This site on a winged helix DNA-binding domain-containing protein from an Acidobacteriota bacterium poses a mixed chemical problem. Greasy helical side chains lie among charged and polar ones, beside a strand and a loop, so a nanobody must cover the former without stranding the latter away from water. All structures and outcomes here are computed predictions, plausible but untested by experiment.

Target sequence: MLIVLQTGSGLFVDFDRHLTSSARLSIVAALVNNDRLSFTELKARTGLADGNLHIQTKKLEEHGYLIKTKAPRGGRSVTFFHLSTEGLGAFELHIRKLQRILDARVTLPMPVSRVEYQDASRVW

Starting nanobody: QVQLQESGGGLVQPGGSLRLSCAASGSVSSIRAVGWYRQPPGKQREWVATIRNNGSTAYADSVKGRFAISRDNAKNTVYLQMNDLKPEDTAVYYCNAVTRDSNSWGQGTQVTVSS

Predicted complex (target, then binder):
């Protein structure tokens, strides 16, 4: 199968595999602007099913992007999720990588023709 | 680009105190959060504490109540006040700053808690 890329210089981007998952990216994005979120709050903001949210938060914690702490709320101990500084930095870099792709498109003249579809069958 | 320099490490007896400093230079207005990490001898680096631009703080359970992170914006310096130090707090302490474009680390400062 032929993959055809429209290239300016540097169109290839090495994405962080922990952030290419829509579920994990959604979790991280929800935490970027919030100091902490409970499981219920994170579920509401991401729209993830309970089991999926549990699995994905565990993966992020194991990689070091997400931290769990316990704190009181309403007289009970609640687990809160926080973005680590490494996780925040990884997200900001991920966004900058996406912006570079967008900026290359805006900087380049529109090609006179498009040849083929592109299929992301590559493992990322 | 942000450059970080830790200082304040040293040898201290159990129950003692130290204050670590993380002085930032370069594009300091772009810093969104600063974290302290430590690497104990023969172990992996572990998170200790974080302070964000809005002043919120978070601590690892092992240091909560003993350590306090703070920031002096006029000096572009983040502090880690470490009280009631224990031998298990022995480690190289690193600060980490995140910006929109980068994730910068200092070179570390040694803290040794021993009689």
């Amino acid at each position: 199968m032929l993959i055809v890329l429209q290239t300016g210089s540097g169109l290839f981007v090495d994405f962080d595999r922990h952030l290419t998952s829509s579920a994990r990216l959604s979790i991280v994005a929800a935490l970027v602007n919030n100091d902490r979120l409970s499981f219920t709050e994170l579920k509401a903001r991401t729209g993830l099913a309970d089991g999926n949210l549990h699995i994905q938060t565990k993966k992020l914690e194991e990689h070091g992007y997400l931290i769990k702490t316990k704190a009181p709320r309403g007289g009970r101990s609640v687990t809160f999720f926080h973005l680590s500084t490494e996780g925040l930095g990884a997200f900001e870099l991920h966004i900058r990588k996406l912006q570079r792709i967008l900026d290359a498109r805006v900087t380049l003249p529109m090609p006179v023709s498009r040849v083929e579809y592109q299929d992301a069958s590559r493992v990322w | 680009q942000v450059q970080l320099q830790e200082s304040g490490g040293g040898l201290v007896q159990p129950g003692g105190s130290l204050r670590l400093s993380c002085a930032a230079s370069g594009s300091v207005s772009s810093i969104r959060a600063v974290g302290w990490y430590r690497q104990p001898p023969g172990k992996q680096r572990e998170w200790v504490a974080t302070i964000r631009n809005n002043g919120s703080t978070a601590y690892a359970d092992s240091v909560k109540g003993r350590f306090a992170i703070s920031r002096d914006n006029a000096k572009n310096t983040v502090y880690l006040q470490m009280n009631d130090l224990k031998p298990e707090d022995t480690a190289v302490y690193y600060c980490n700053a995140v910006t929109r474009d980068s994730n910068s680390w200092g070179q570390g400062t040694q803290v040794t808690v021993s009689s």

Numbering runs sequentially along each chain, without an antibody scheme. Each round mutates the template, the best nanobody so far.

## Round 1

Q: What do S56Y in CDR2 and T99S in CDR3 do?

A: Predicted binding is greatly improved, and both enter the template. Binder Ser56 touches and hydrogen-bonds to target Asp35, whereas Tyr56 lies against target Asp35, Arg36 and His82 and hydrogen-bonds to the histidine. Position 99 only grazes target Glu92 either way, while CDR3 loses both a salt bridge and a like-charge encounter with target Arg96. The ring's reach from loop to strand plausibly helps, though neither mutation is tested alone.

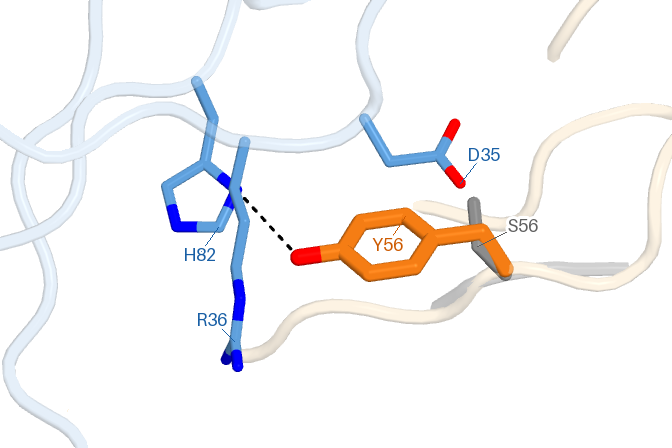
S56Y beside target Asp35, Arg36 and His82, with the old side chain gray, the new one orange and target residues blue. In every panel, a dashed line is a polar contact in that particular model; the text goes by what most predictions agree on, which may be fewer bonds.

## Round 2

Q: How do G35Q in CDR1 and S99D in CDR3 fare?

A: They are predicted to be very damaging, leaving no reliable pose. Binder Gly35 and Ser99 only brush target Thr85 and Glu92, respectively. Glutamine may lack room where glycine fits, and aspartate may repel the glutamate.

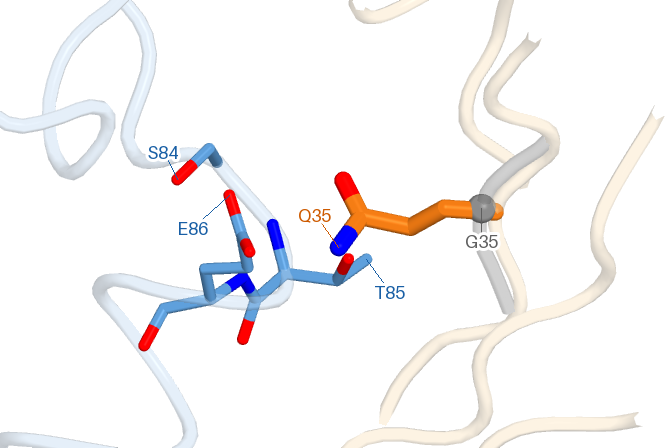
G35Q overlaid on the template's pose, near target Ser84, Thr85 and Glu86.

## Round 3

Q: What follows from Y56S and A58S, both in CDR2?

A: Predicted binding is sharply reduced, and the nanobody's placement becomes uncertain. Serine probably cannot replace the ring that covers target Asp35, Arg36 and His82. A new hydroxyl at binder position 58, on the fringe of that histidine, may add to the cost.

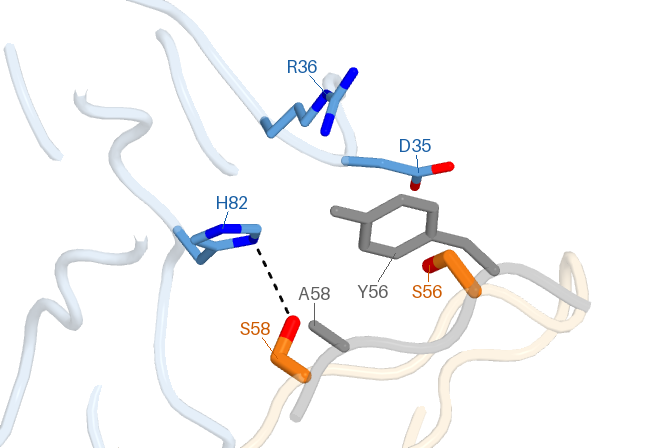
Y56S and A58S with target Asp35, Arg36 and His82.

## Round 4

Q: What about G35W in CDR1 with Y56N in CDR2?

A: The pair is predicted to destabilize the complex severely, and no trustworthy pose emerges. Tryptophan may crowd the space near target Thr85, while asparagine can hydrogen-bond but lacks tyrosine's broad face for target Asp35, Arg36 and His82.

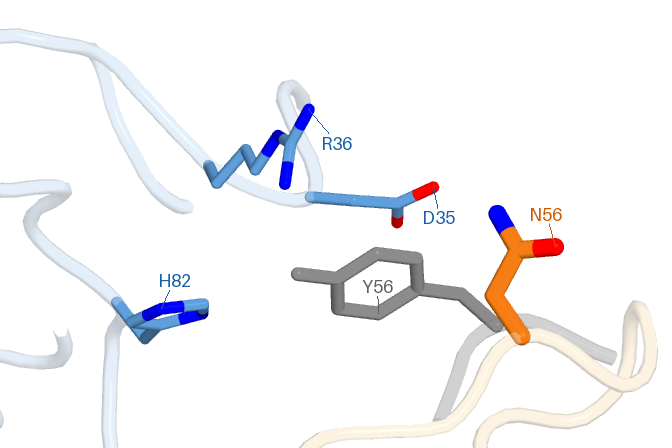
Y56N overlaid on the template's pose, near target Asp35, Arg36 and His82.

## Round 5

Q: What happens with A58V in CDR2 and N96Y in CDR3?

A: They are predicted to stabilize the complex strongly, and both are kept. Valine rests against target His82, which alanine scarcely reaches. Tyrosine trades asparagine's hydrogen bond to target Thr85 for packing against Thr85 and Glu86.

Nearby, binder Thr50 gains a hydrogen bond to that threonine as binder Tyr37 switches from bonding to packing. Binder Val98 now reaches target Glu92, though binder Tyr56 loses its hydrogen bond to the histidine. A better-filled interface probably outweighs the lost bonds.

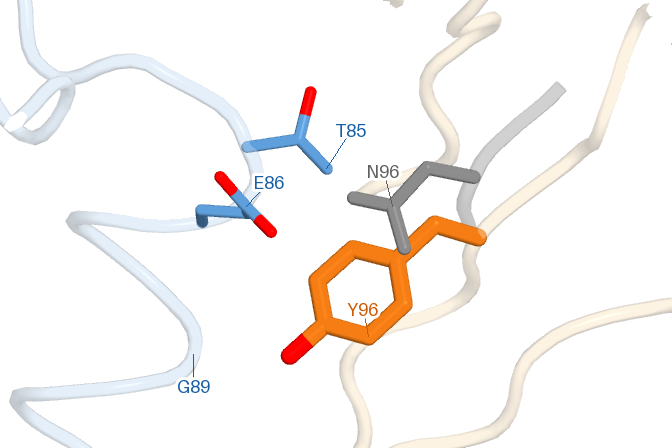
N96Y with target Thr85, Glu86 and Gly89.

## Round 6

Q: What do V98N and N103Y do in CDR3?

A: Predicted binding is greatly reduced, with no dependable pose. Binder Val98 covers target Thr85, Leu88, Gly89 and Glu92, a helical patch that may suit polar asparagine poorly. Binder Asn103 hydrogen-bonds to target Arg96 and the Gly89 backbone, geometry that a long tyrosine is unlikely to reproduce.

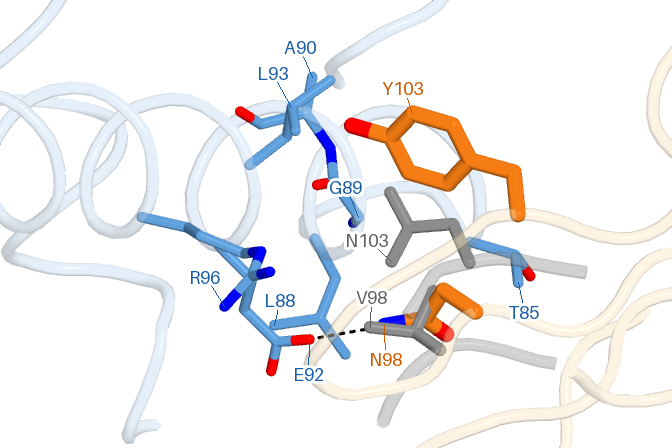
V98N and N103Y with target Thr85, Leu88, Gly89, Glu92 and Arg96.

## Round 7

Q: How does the template respond to R32Q in CDR1 and R52D in CDR2?

A: The mutations are predicted to be highly damaging, and the pose is unresolved. Both remove salt bridges, from binder Arg32 to target Glu92 and from binder Arg52 to target Asp35. Arg52 also hydrogen-bonds to the target backbone at Leu31 and Val32. Aspartate cannot donate those bonds and probably repels Asp35.

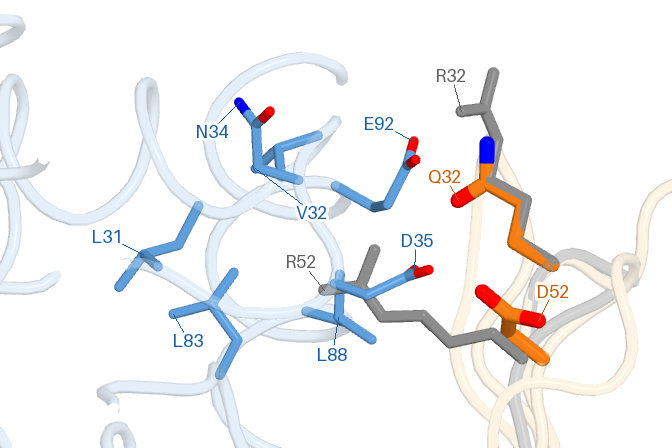
R52D and R32Q overlaid on the template's pose, near target Leu31, Val32, Asp35 and Glu92.

## Round 8

Q: What comes of R32L in CDR1 and N53D in CDR2?

A: The pair is predicted to be advantageous and joins the template. Leucine keeps arginine's packing against target Glu92 without the salt bridge, so that bridge appears dispensable. Binder position 53 makes no lasting target contact before or after. The contacts do not explain the gain.

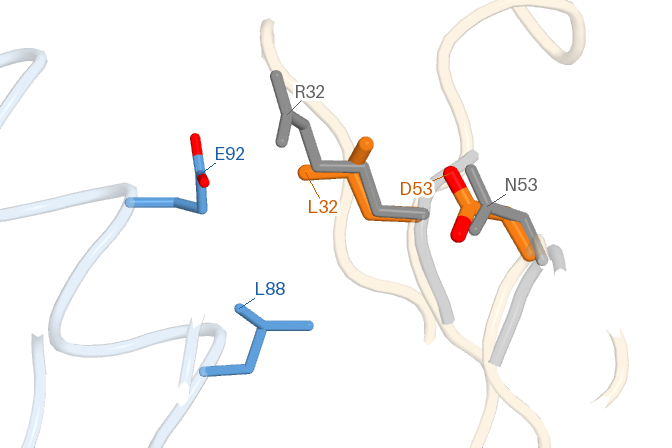
R32L and N53D with target Leu88 and Glu92.

## Round 9

Q: How do A33Y in CDR1 and N54F in CDR2 fare?

A: Predicted binding is much reduced, and the nanobody cannot be placed reliably. Binder Ala33 skims target Thr85 and Leu88, where a ring may not fit. Phenylalanine cannot make the hydrogen bond that binder Asn54 offers target Asp35.

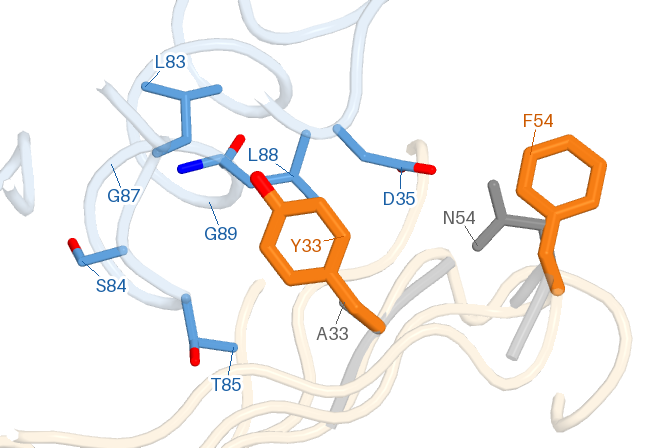
A33Y and N54F overlaid on the template's pose, near target Asp35, Thr85 and Leu88.

## Round 10

Q: What is the effect of V58T in CDR2 with Y96N in CDR3?

A: Predicted binding is reduced. Threonine still touches target His82, but binder Tyr56 loses its packing there. Asparagine exchanges the ring's contact with target Thr85 and Glu86 for a hydrogen bond to Thr85, and the round 5 shifts at binder Tyr37 and Thr50 reverse. This suggests that coverage matters more here than added polar groups.

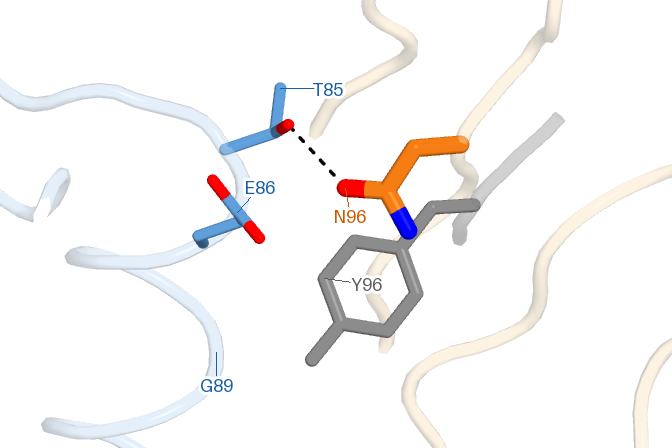
Y96N with target Thr85, Glu86 and Gly89.

## Round 11

Q: What happens when CDR2 takes R52M and Y56P?

A: These are predicted to destabilize the complex greatly, leaving no credible pose. Methionine lacks arginine's charge for target Asp35 and its donors for the target backbone. Proline removes the aromatic face from target Asp35 and His82 and may distort CDR2.

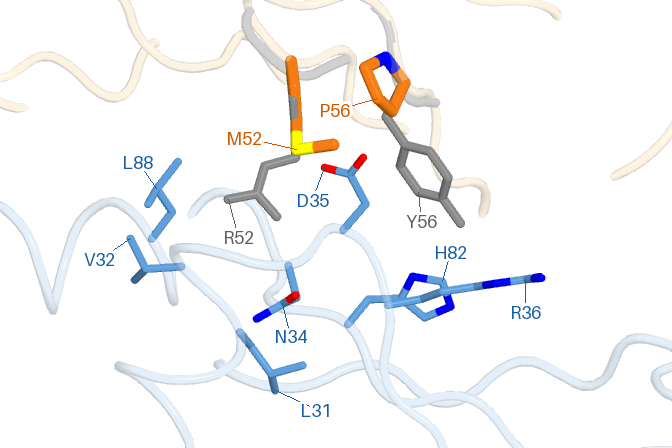
R52M and Y56P overlaid on the template's pose, near target Leu31, Val32, Asp35 and His82.

## Round 12

Q: What about V34Y in CDR1 with V98N in CDR3?

A: The combination is predicted to be very damaging. Asparagine keeps valine's contact with target Leu88 and Gly89 but not Thr85 or Glu92, and binder Asn103 loses its hydrogen bond to target Arg96. Thinner coverage of the helix may be responsible. Binder position 34 hardly meets the target either way, though tyrosine could disturb the nanobody's own core.

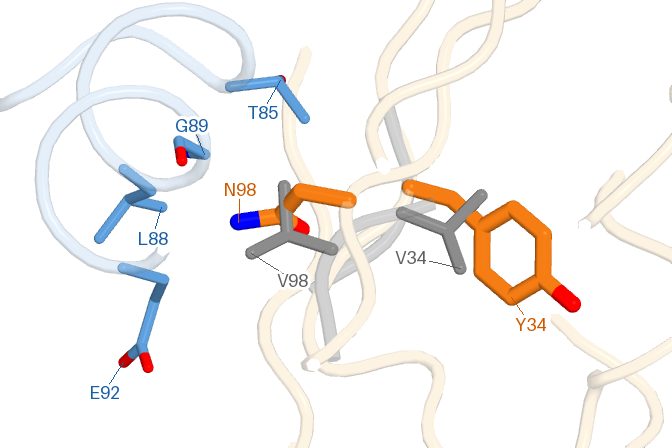
V98N and V34Y with target Thr85, Leu88, Gly89 and Glu92.

## Round 13

Q: What do T50I in CDR2 and S102T in CDR3 do?

A: They are predicted to destabilize the complex. Isoleucine touches target Ser84, giving up threonine's packing and hydrogen bond with target Thr85. Binder position 102 stays peripheral to target Arg96, although binder Asp101 gains a backbone hydrogen bond there. The missing hydroxyl seems the likelier cost.

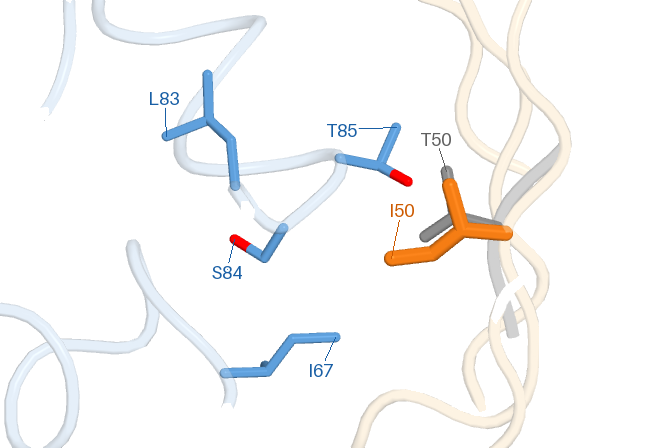
T50I with target Ile67, Ser84 and Thr85.

## Round 14

Q: What follows from V98K and S102E in CDR3?

A: Predicted binding is sharply reduced, and the nanobody docks differently. Lysine leaves valine's helical patch to hydrogen-bond with target His82 and the Asp35 backbone, while binder position 102 moves from the edge of target Arg96 to that of Asp35. The patch may not accommodate a long, charged side chain.

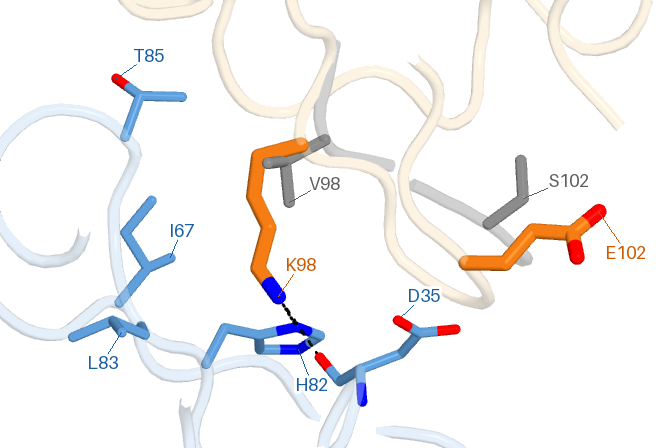
V98K and S102E near target Asp35 and His82, with the old binder laid onto the new pose.

## Round 15

Q: How do S102R and N103D in CDR3 fare?

A: They are predicted to be severely damaging, with no settled pose. Aspartate might attract target Arg96, but it cannot donate asparagine's hydrogen bond to the target Gly89 backbone. The new arginine may also repel Arg96, which serine only grazes.

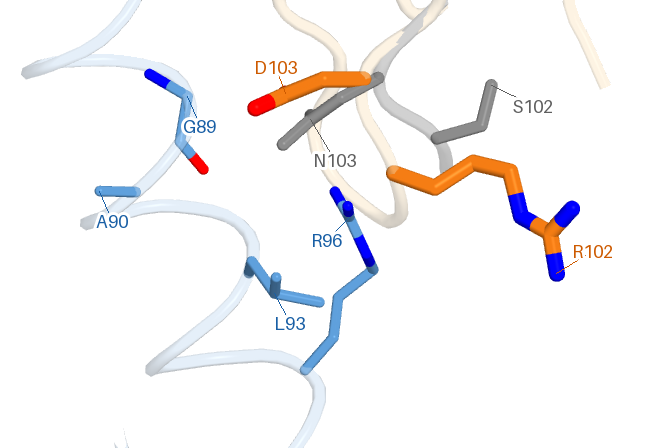
N103D and S102R overlaid on the template's pose, near target Gly89 and Arg96.

## Round 16

Q: What comes of R52N in CDR2 with V98I in CDR3?

A: Predicted binding is greatly reduced, and no convincing pose is found. Short, neutral asparagine forfeits the salt bridge to target Asp35 and probably cannot reach the target backbone at Leu31 and Val32. Isoleucine stays nonpolar, but its extra carbon may overfill valine's place against target Leu88 and Gly89.

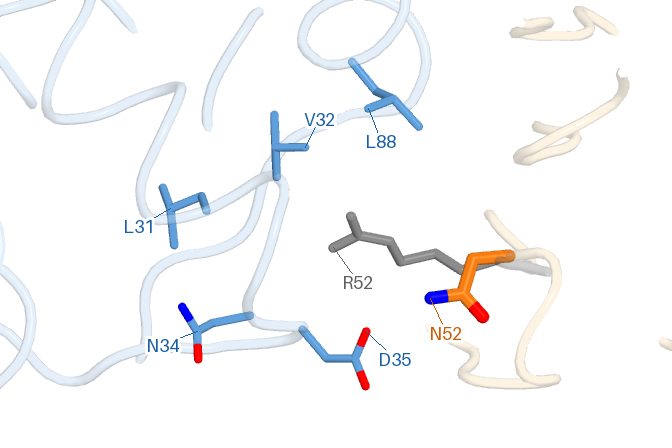
R52N overlaid on the template's pose, near target Leu31, Val32 and Asp35.

## Round 17

Q: What happens with R52N in CDR2 and Y96N in CDR3?

A: Predicted binding is reduced. Binder Asn52 hydrogen-bonds to target Asp35 but loses arginine's salt bridge and backbone bonds. Binder Asn96 again bonds to target Thr85 in place of ring packing, and binder Thr50 loses its bond there. A new hydrogen bond from binder Lys64 to the target Lys70 backbone apparently does not compensate. The milder loss suggests that V98I contributes to the outcome of round 16.

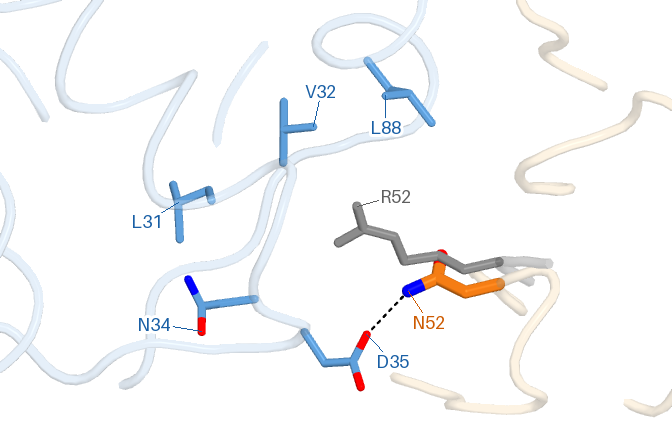
R52N with target Leu31, Val32 and Asp35.

## The design and its target

The best design is the template from round 8, carrying R32L, N53D, S56Y, A58V, N96Y and T99S. Its predicted binding is greatly improved over the start, and its interface is modelled with confidence.

Final sequence: QVQLQESGGGLVQPGGSLRLSCAASGSVSSILAVGWYRQPPGKQREWVATIRDNGYTVYADSVKGRFAISRDNAKNTVYLQMNDLKPEDTAVYYCYAVSRDSNSWGQGTQVTVSS

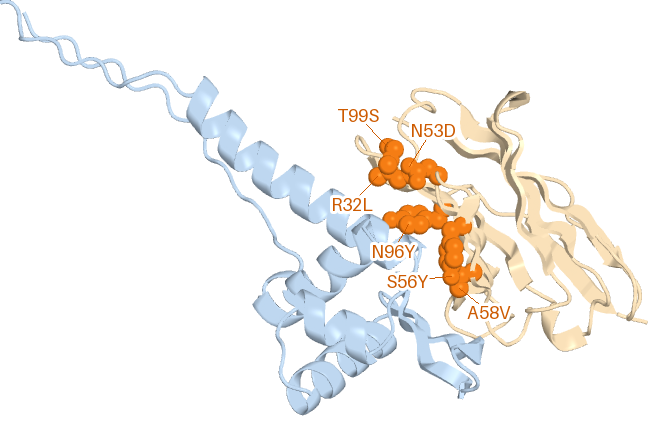
The final complex, with the target pale blue, the binder pale orange and side chains that differ from the start as orange spheres.

Along the target helix bearing Thr85 and Gly89, the predictions favor close packing from an aromatic Tyr96 and a compact, nonpolar Val98 on the binder, with hydrogen bonds from its Thr50 hydroxyl and Asn103 amide. Binder Leu32 touches target Glu92, which pairs with binder Arg100. In the nanobody framework, Tyr37, Arg45 and Trp105 meet target Glu86, and Trp47 covers target Ile67.

Around target Asp35 and His82, they favor a binder with a long, positive donor at 52, a polar amide at 54, an aromatic ring at 56 and a small hydrophobe at 58.

Because mutations come in pairs, these individual preferences are inferences. On that footing, the predictions favor avoiding added bulk at binder positions 33 to 35, polar or larger residues at 98, charges that match nearby target charges, and the loss of hydrogen-bond donors at 50, 52, 54 and 103.